Mutating a nanobody against an XRE family regulator

The surface this nanobody covered was a mostly helical patch, together with the neighbouring N-terminal stretch, on an XRE family transcriptional regulator from Comamonas terrigena. The structures and outcomes here all came from prediction, and none was measured.

Target sequence: MAAVPKVKPNPEVVLSKATLNAAMQLGLNNAELAKVLGISEPSISRIASGSRHIDPHSREGQTALILVRIFRALDLLVGGDSSARNAWMTSHNKVIASVPKAAIQTVPGLVHTIDYLDGMKGAA

Starting nanobody: EVQLQASGGGLVQPGGSLRLSCAASGISVSRLIVSWYRQAPGKQREVVATIFNNGRTFYQDSVEGRFTISRDMAKNTVYLQMNSLKPEDTAVYFCNALIMSDVDVEYWGQGTQVTVSS

Folding the sequences together gives this model.
């Protein structure tokens, strides 16, 4: 019986990949993701190539965690339906008072969006 | 259980080519973010290429245009085609997978040695 060597997950690497996945699944381009995280587009490119990672303890890391939570909450609500997810992200939402894709590009809108989605899970 | 098996390494001359394989079992590769990493002696492990579950790919600047990451759903395998190999590509290569569903679960394959030398 051979024990499998375990390399502990690197939180920065995992967060970086999860953030890129969330952005892609939510339909964000690099410019939009840069606005969400409050960093430059060249920084997004370096994160995508793996030459830079998102520190979970940084301001952009805290924002990235919220974005990942938004994706996971929305994906749960739509049952993994990418068409429904895209429609939700691009349609005007009365409670958010905006299009969610645009709303999340500011800190107040990002927080409002995750709060809305968390409330929807409780109402379901 | 999810397992990754990396293979395809070897010794090659500069300018040569190799194809690395990462065979997955226990889960469809369509549900994974799969990355190839490399680690040269005395250096930190670094990512060279990633393919996301939607098929989009990303590359480290130093390998872009020379390396291609791809997948074959029928064989449940991710490939790294490495062309125009250089001595600085010499490293142990590892495949890595992250499941995209619920928890941050990371899996590593065993390393395969790539040596580029004249």
């Amino acid at each position: 019986m051979a024990a499998v060597p375990k390399v502990k997950p690197n939180p920065e690497v995992v967060l970086s990949k999860a953030t890129l996945n969330a952005a892609m699944q939510l339909g964000l381009n690099n410019a939009e993701l840069a606005k969400v995280l409050g960093i430059s587009e060249p920084s997004i490119s370096r994160i995508a190539s793996g030459s830079r990672h998102i520190d979970p303890h940084s301001r952009e890391g805290q924002t990235a965690l919220i974005l990942v939570r938004i994706f996971r909450a929305l994906d749960l609500l739509v049952g993994g339906d990418s068409s429904a997810r895209n429609a939700w992200m691009t349609s005007h939402n009365k409670v958010i008072a905006s299009v969610p894709k645009a709303a999340i590009q500011t800190v107040p809108g990002l927080v409002h969006t995750i709060d809305y989605l968390d409330g929807m899970k409780g109402a379901a | 259980e999810v397992q990754l098996q990396a293979s395809g390494g070897g010794l090659v001359q500069p300018g040569g080519s190799l194809r690395l394989s990462c065979a997955a079992s226990g889960i469809s590769v369509s549900r994974l973010i799969v990355s190839w990493y490399r680690q040269a002696p005395g250096k930190q492990r670094e990512v060279v290429a990633t393919i996301f579950n939607n098929g989009r790919t990303f590359y480290q600047d130093s390998v872009e245009g020379r390396f291609t990451i791809s997948r074959d759903m029928a064989k449940n395998t991710v490939y790294l085609q490495m062309n125009s190999l250089k001595p600085e590509d010499t490293a142990v290569y590892f495949c890595n997978a992250l499941i995209m569903s619920d928890v941050d679960v990371e899996y590593w394959g065993q390393g395969t040695q790539v040596t580029v030398s004249s």

Numbering is sequential along each chain, with no antibody scheme, and all mutations were in the binder. At the start, its Ser35, Tyr37 and Asn96 hydrogen-bonded to target Lys17, while its Phe52 and Phe58 lay against target Met24. This design was the first running best.

The first step, threonine in place of Ser28 and methionine in place of Val34, gave a predicted loss in affinity. Neither original CDR1 residue had steady contact with the target, so the contacts did not explain the loss. The variant could not be placed reliably.

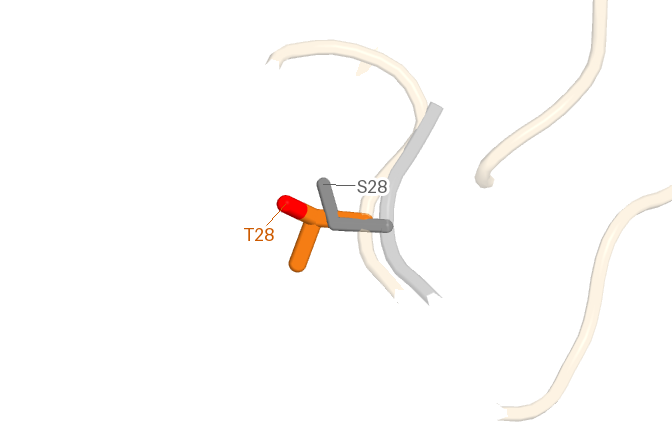
Threonine in place of Ser28, with no target residue close enough to draw; close-ups show old side chains in gray, new ones in orange and target residues in blue. Dashes in these pictures mark polar contacts in a single prediction; some don't hold up in repeat predictions, and the text doesn't count them.

Against the running best, serine in place of Tyr59 with tyrosine in place of Met100 was predicted to make a poorer binder. Tyr59 had only grazed target Ser49, and Met100 target Asn21. The new binding position was uncertain, leaving it unclear whether removing one ring or adding the other mattered more.

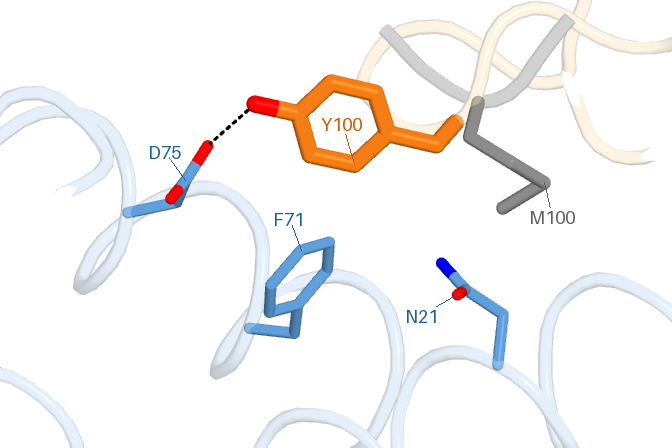
Tyrosine in place of Met100, with target Asn21, Phe71 and Asp75.

Leucine in place of Arg56 plus arginine in place of Tyr59 probably impaired binding severely. Arg56 in CDR2 had rested on target Met24, and the shorter leucine may have lacked its reach. With no dependable pose, the mutation at 59 remained equally suspect.

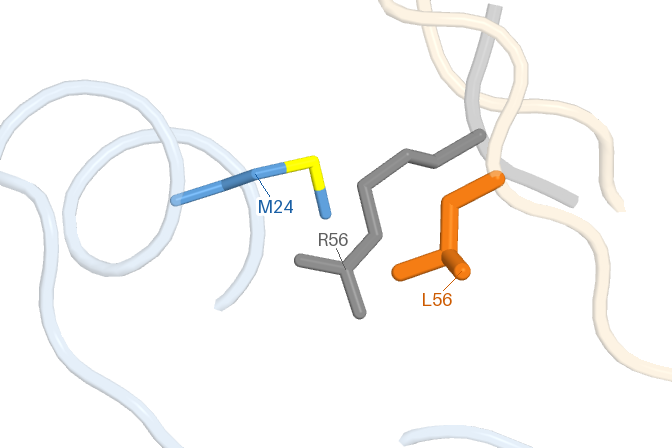
Leucine in place of Arg56, with target Met24.

The variant with serine in place of Asn53 and phenylalanine in place of Leu98 lost much of its predicted affinity. Asn53 had hydrogen-bonded to target Gln25, and Leu98 in CDR3 had fitted against target Val14 and Lys17. Serine might have fallen short, or the ring might have crowded the helix, but no clear complex emerged.

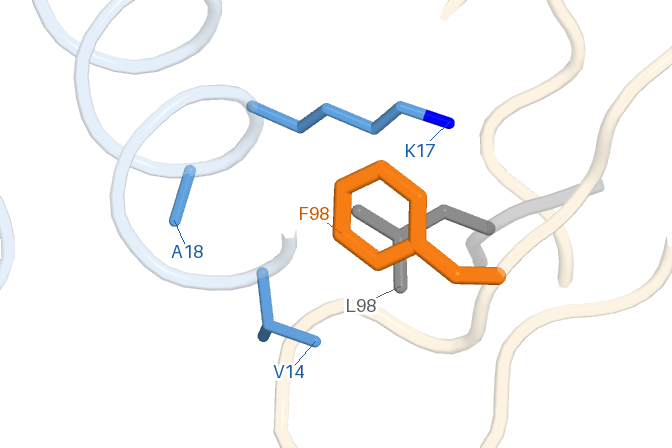
Phenylalanine in place of Leu98, with target Val14, Lys17 and Ala18.

Tyrosine in place of Leu32 with leucine in place of Met100 ranked above the running best in predicted binding. Position 32 had no steady contact before or after. Where Met100 had brushed target Asn21, Leu100 settled against both Ala18 and Asn21, suggesting that a compact, branched side chain suited this helix face. The pose shifted too, costing Ile33 its packing with target Asn21 and Asn53 its hydrogen bond to target Gln25. Both mutations were carried forward.

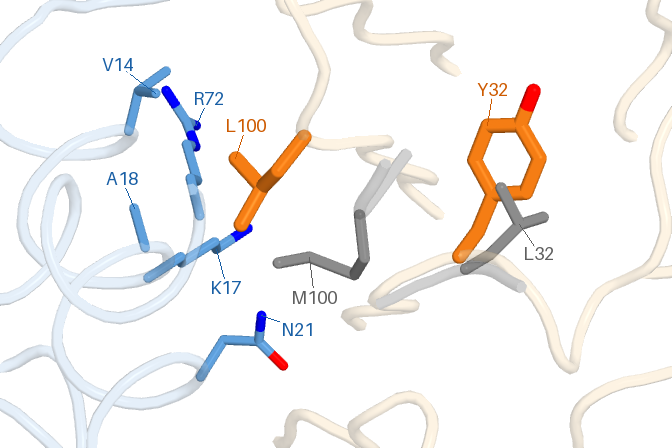
Leucine in place of Met100 and tyrosine in place of Leu32, with target Val14, Lys17, Ala18, Asn21 and Arg72.

The next step, tyrosine in place of Leu98 and glutamate in place of Asp104, brought a large predicted loss in affinity and no trustworthy pose. Leu98 had lain against target Lys17, while Asp104 touched target Val14 and formed a salt bridge with target Arg72. Glutamate kept the charge, so extra bulk at either position was a plausible cause.

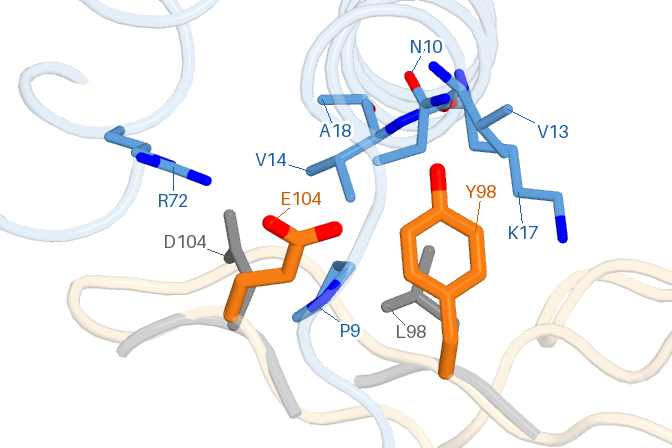
Tyrosine in place of Leu98 and glutamate in place of Asp104, overlaid on the earlier pose, with target Pro9, Val14, Lys17 and Arg72.

Valine in place of Ile33 and methionine in place of Val34 were predicted to make a better binder. The smaller Val33 only skimmed target Lys17, where isoleucine had packed, and Met34 made no steady contact. Elsewhere, Leu100 gained contact with target Lys17, and Asp104 reached target Pro9 while losing its salt bridge. The benefit may therefore have been indirect, through the seating of CDR3. This pair joined the running best.

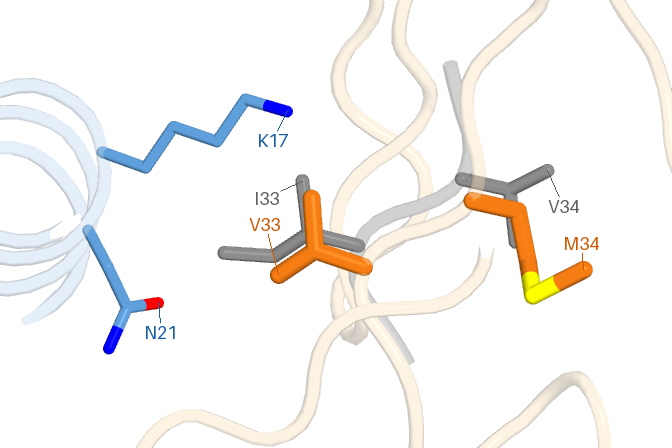
Valine in place of Ile33 and methionine in place of Val34, with target Lys17 and Asn21.

Threonine in place of Tyr59 with glycine in place of Ser101 probably weakened binding greatly. The old residues had made only glancing contact, with target Ser49 and Arg72 respectively, which hardly explained the loss of a reliable pose. Glycine may have loosened CDR3, or Tyr59 may have supported the binder's own structure.

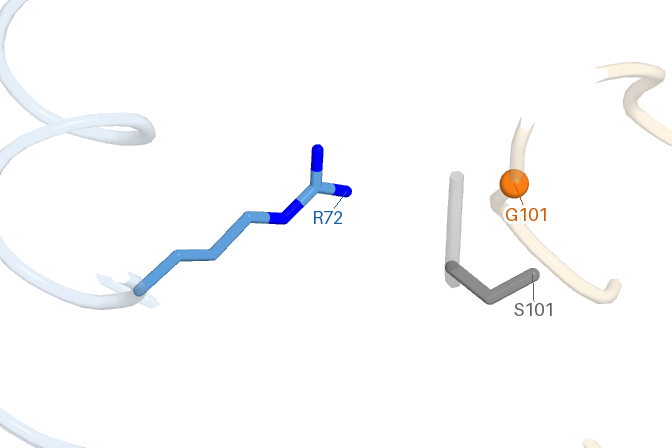
Glycine in place of Ser101, with target Arg72.

The variant carrying threonine in place of Ser28 and proline in place of Asp104 lost predicted affinity heavily and had no settled position. Asp104 had sat against target Pro9 and Val14, and proline would restrict the backbone there. Yet the mutation at 28, despite serine's lack of steady contact, had now appeared in two losses.

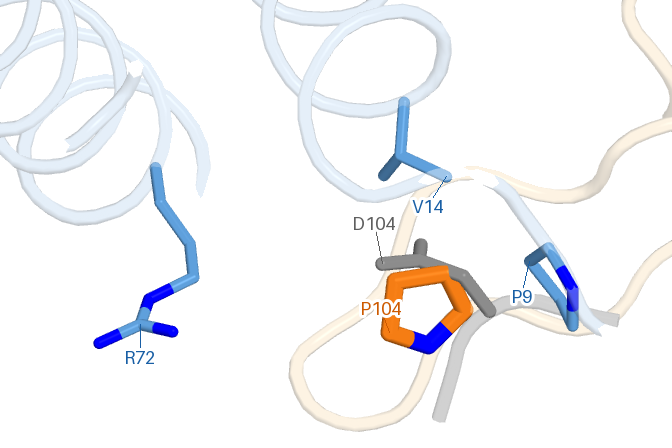
Proline in place of Asp104, with target Pro9, Val14 and Arg72.

Alanine in place of Ser35 with valine in place of Asp104 fell far below the running best in predicted binding. Alanine removed the hydroxyl that had bonded to target Lys17, a plausible cost. Valine seemed chemically suited to target Pro9 and Val14, but the complex was too uncertain to judge its fit.

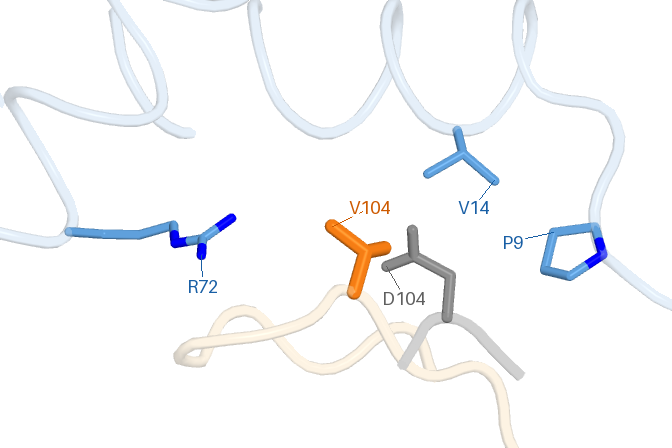
Valine in place of Asp104, with target Pro9, Val14 and Arg72.

Aspartate in place of both Thr50 and Tyr107 gave a steep predicted loss in affinity, with no credible pose. Thr50 had just reached target Lys17, whereas Tyr107 had spread across target Val4, Pro5 and Lys6. Any attraction to the lysines apparently failed to offset losing the ring or burying a charge.

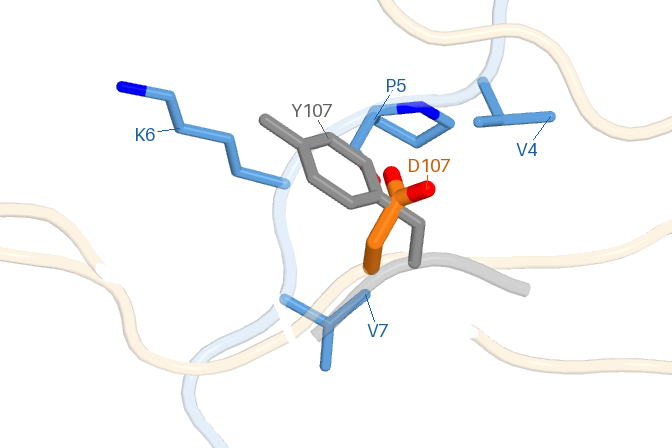
Aspartate in place of Tyr107, overlaid on the earlier pose, with target Val4, Pro5, Lys6 and Val7.

Isoleucine in place of Tyr59 and aspartate in place of Glu106 were predicted to leave a far poorer binder, which could not be positioned reliably. Glu106 had shared a backbone hydrogen bond with target Val7 and packed against Val7 and Pro9. Aspartate could keep that bond in principle but offered less carbon for packing. Replacing Tyr59 had also accompanied a loss every time.

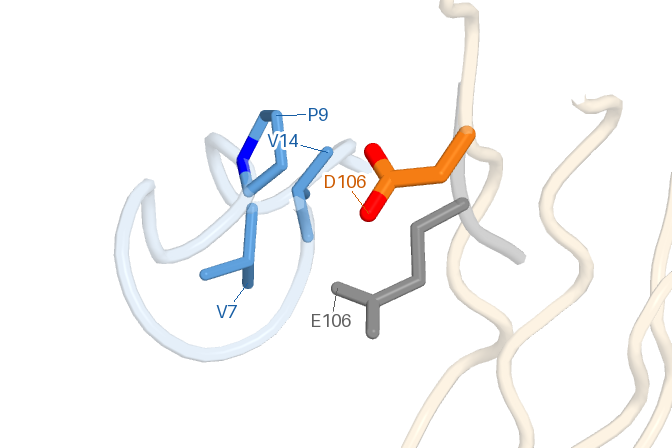
Aspartate in place of Glu106, with target Val7, Pro9 and Val14.

Phenylalanine in place of Leu100 plus tyrosine in place of Val105 probably impaired binding badly. Leu100 had nestled against target Lys17, Ala18 and Asn21, and Val105 against target Lys6. Either ring may have been too large, though no firm pose was available to show it.

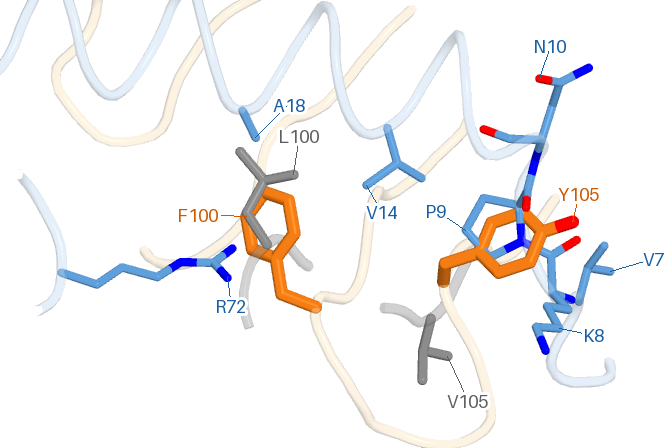
Phenylalanine in place of Leu100 and tyrosine in place of Val105, overlaid on the earlier pose, with target Val7, Pro9, Val14, Ala18 and Arg72.

The variant with valine in place of Leu98 and threonine in place of Tyr107 shed much of its predicted affinity, and its placement was doubtful. Leu98 had spanned target Pro9 and Lys17, and Tyr107 had covered target Val4 through Lys6. Both replacements were smaller and may have left gaps.

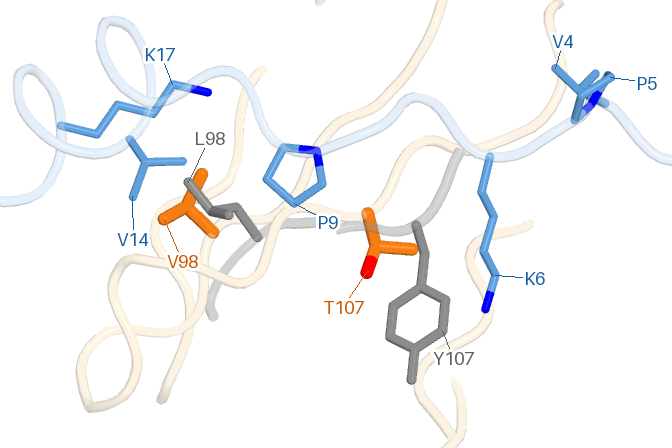
Valine in place of Leu98 and threonine in place of Tyr107, with target Val4, Pro5, Lys6, Pro9, Val14 and Lys17.

Glutamate in place of Val33 with tyrosine in place of Val105 landed far below the running best in predicted binding. Glutamate might have paired with target Lys17, which Val33 had skimmed, but no convincing complex formed. It may have disturbed that already well-bonded lysine, or Tyr105 may have fitted poorly beside target Lys6.

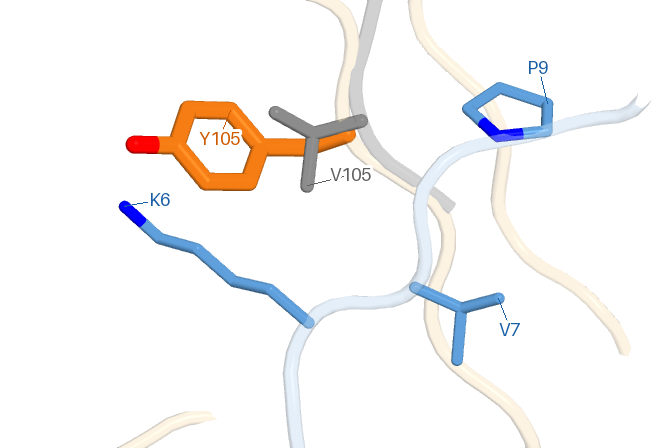
Tyrosine in place of Val105, overlaid on the earlier pose, with target Lys6, Val7 and Pro9.

Tyrosine in place of Phe52 and threonine in place of Leu100 produced a large predicted loss in affinity and an unreliable pose. Phe52 had pressed against target Lys17, Leu20, Asn21 and Met24, with Leu100 on the same helix. Each mutation brought a hydroxyl into close packing, where it may have found no partner.

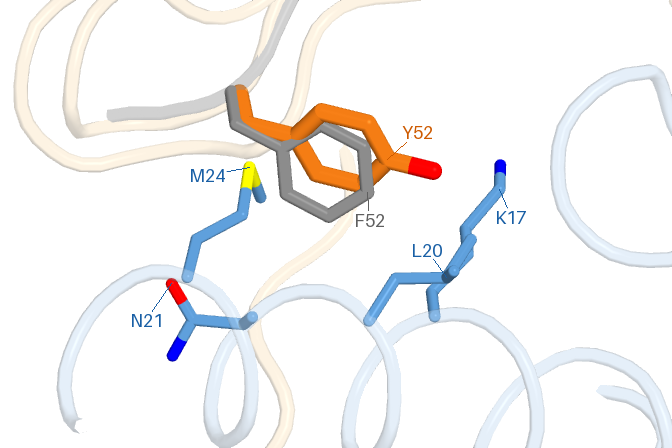
Tyrosine in place of Phe52, overlaid on the earlier pose, with target Lys17, Leu20, Asn21 and Met24.

Against the running best, alanine in place of Thr57 with proline in place of Asp104 was predicted to give a better binder. Position 57 had no steady contact either way. Pro104 kept aspartate's contacts with target Pro9 and Val14, and the binder's Asp102 gained a salt bridge to target Arg72. Proline may have suited those nonpolar neighbours and steadied the loop. Its earlier loss thus pointed toward Thr28, unless Ala57 had compensated here. Both mutations were kept.

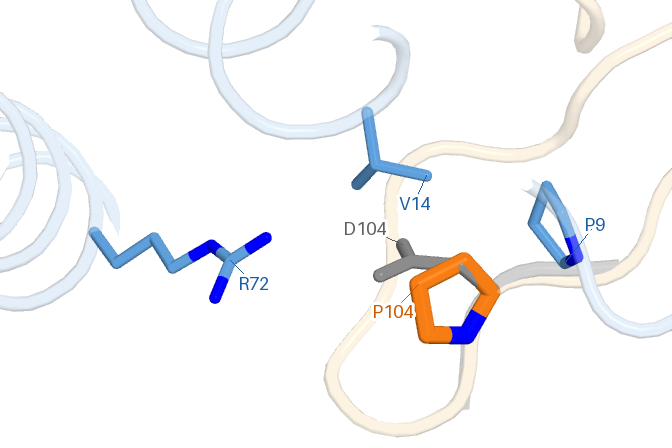
Proline in place of Asp104, with target Pro9, Val14 and Arg72.

That design was the overall best, with Tyr32, Val33, Met34, Ala57, Leu100 and Pro104. Its modelled interface was confident, and its predicted binding was far better than the start's.

Final nanobody: EVQLQASGGGLVQPGGSLRLSCAASGISVSRYVMSWYRQAPGKQREVVATIFNNGRAFYQDSVEGRFTISRDMAKNTVYLQMNSLKPEDTAVYFCNALILSDVPVEYWGQGTQVTVSS

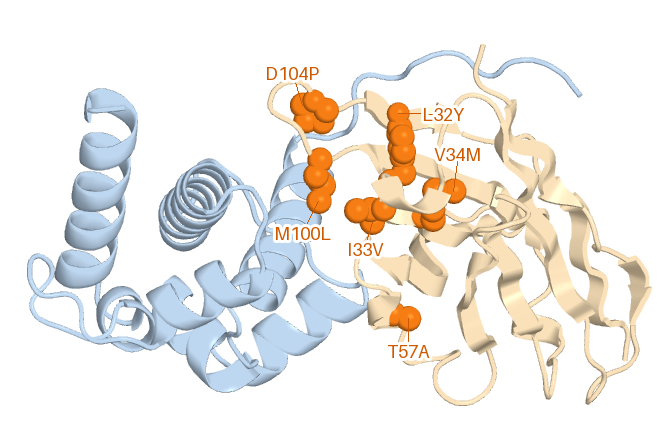
The final complex, with the target pale blue, the binder pale orange and side chains differing from the start as orange spheres.

On the target's main helix, the predictions favored hydrogen-bonding partners for Lys17, supplied by binder Ser35 and Tyr37, surrounded by nonpolar packing from Phe52, Leu98 and Leu100. Binder Phe58 and the long Arg56 helped cover target Met24. Along the target's N-terminal stretch, they favored backbone pairing, from binder Val2 to target Val4 and binder Glu106 to target Val7, backed by a small Val105 and aromatic Tyr107 and Trp108. Binder Pro104 suited target Pro9 and Val14, with an acid at 102 to meet target Arg72.

The predictions disfavored variants with rings at binder positions 98, 100 or 105, smaller residues at 98, 106 or 107, threonine at 28, or any tested replacement of Ser35, Phe52 or Tyr59. Since mutations always came in pairs, each of these preferences remained an inference.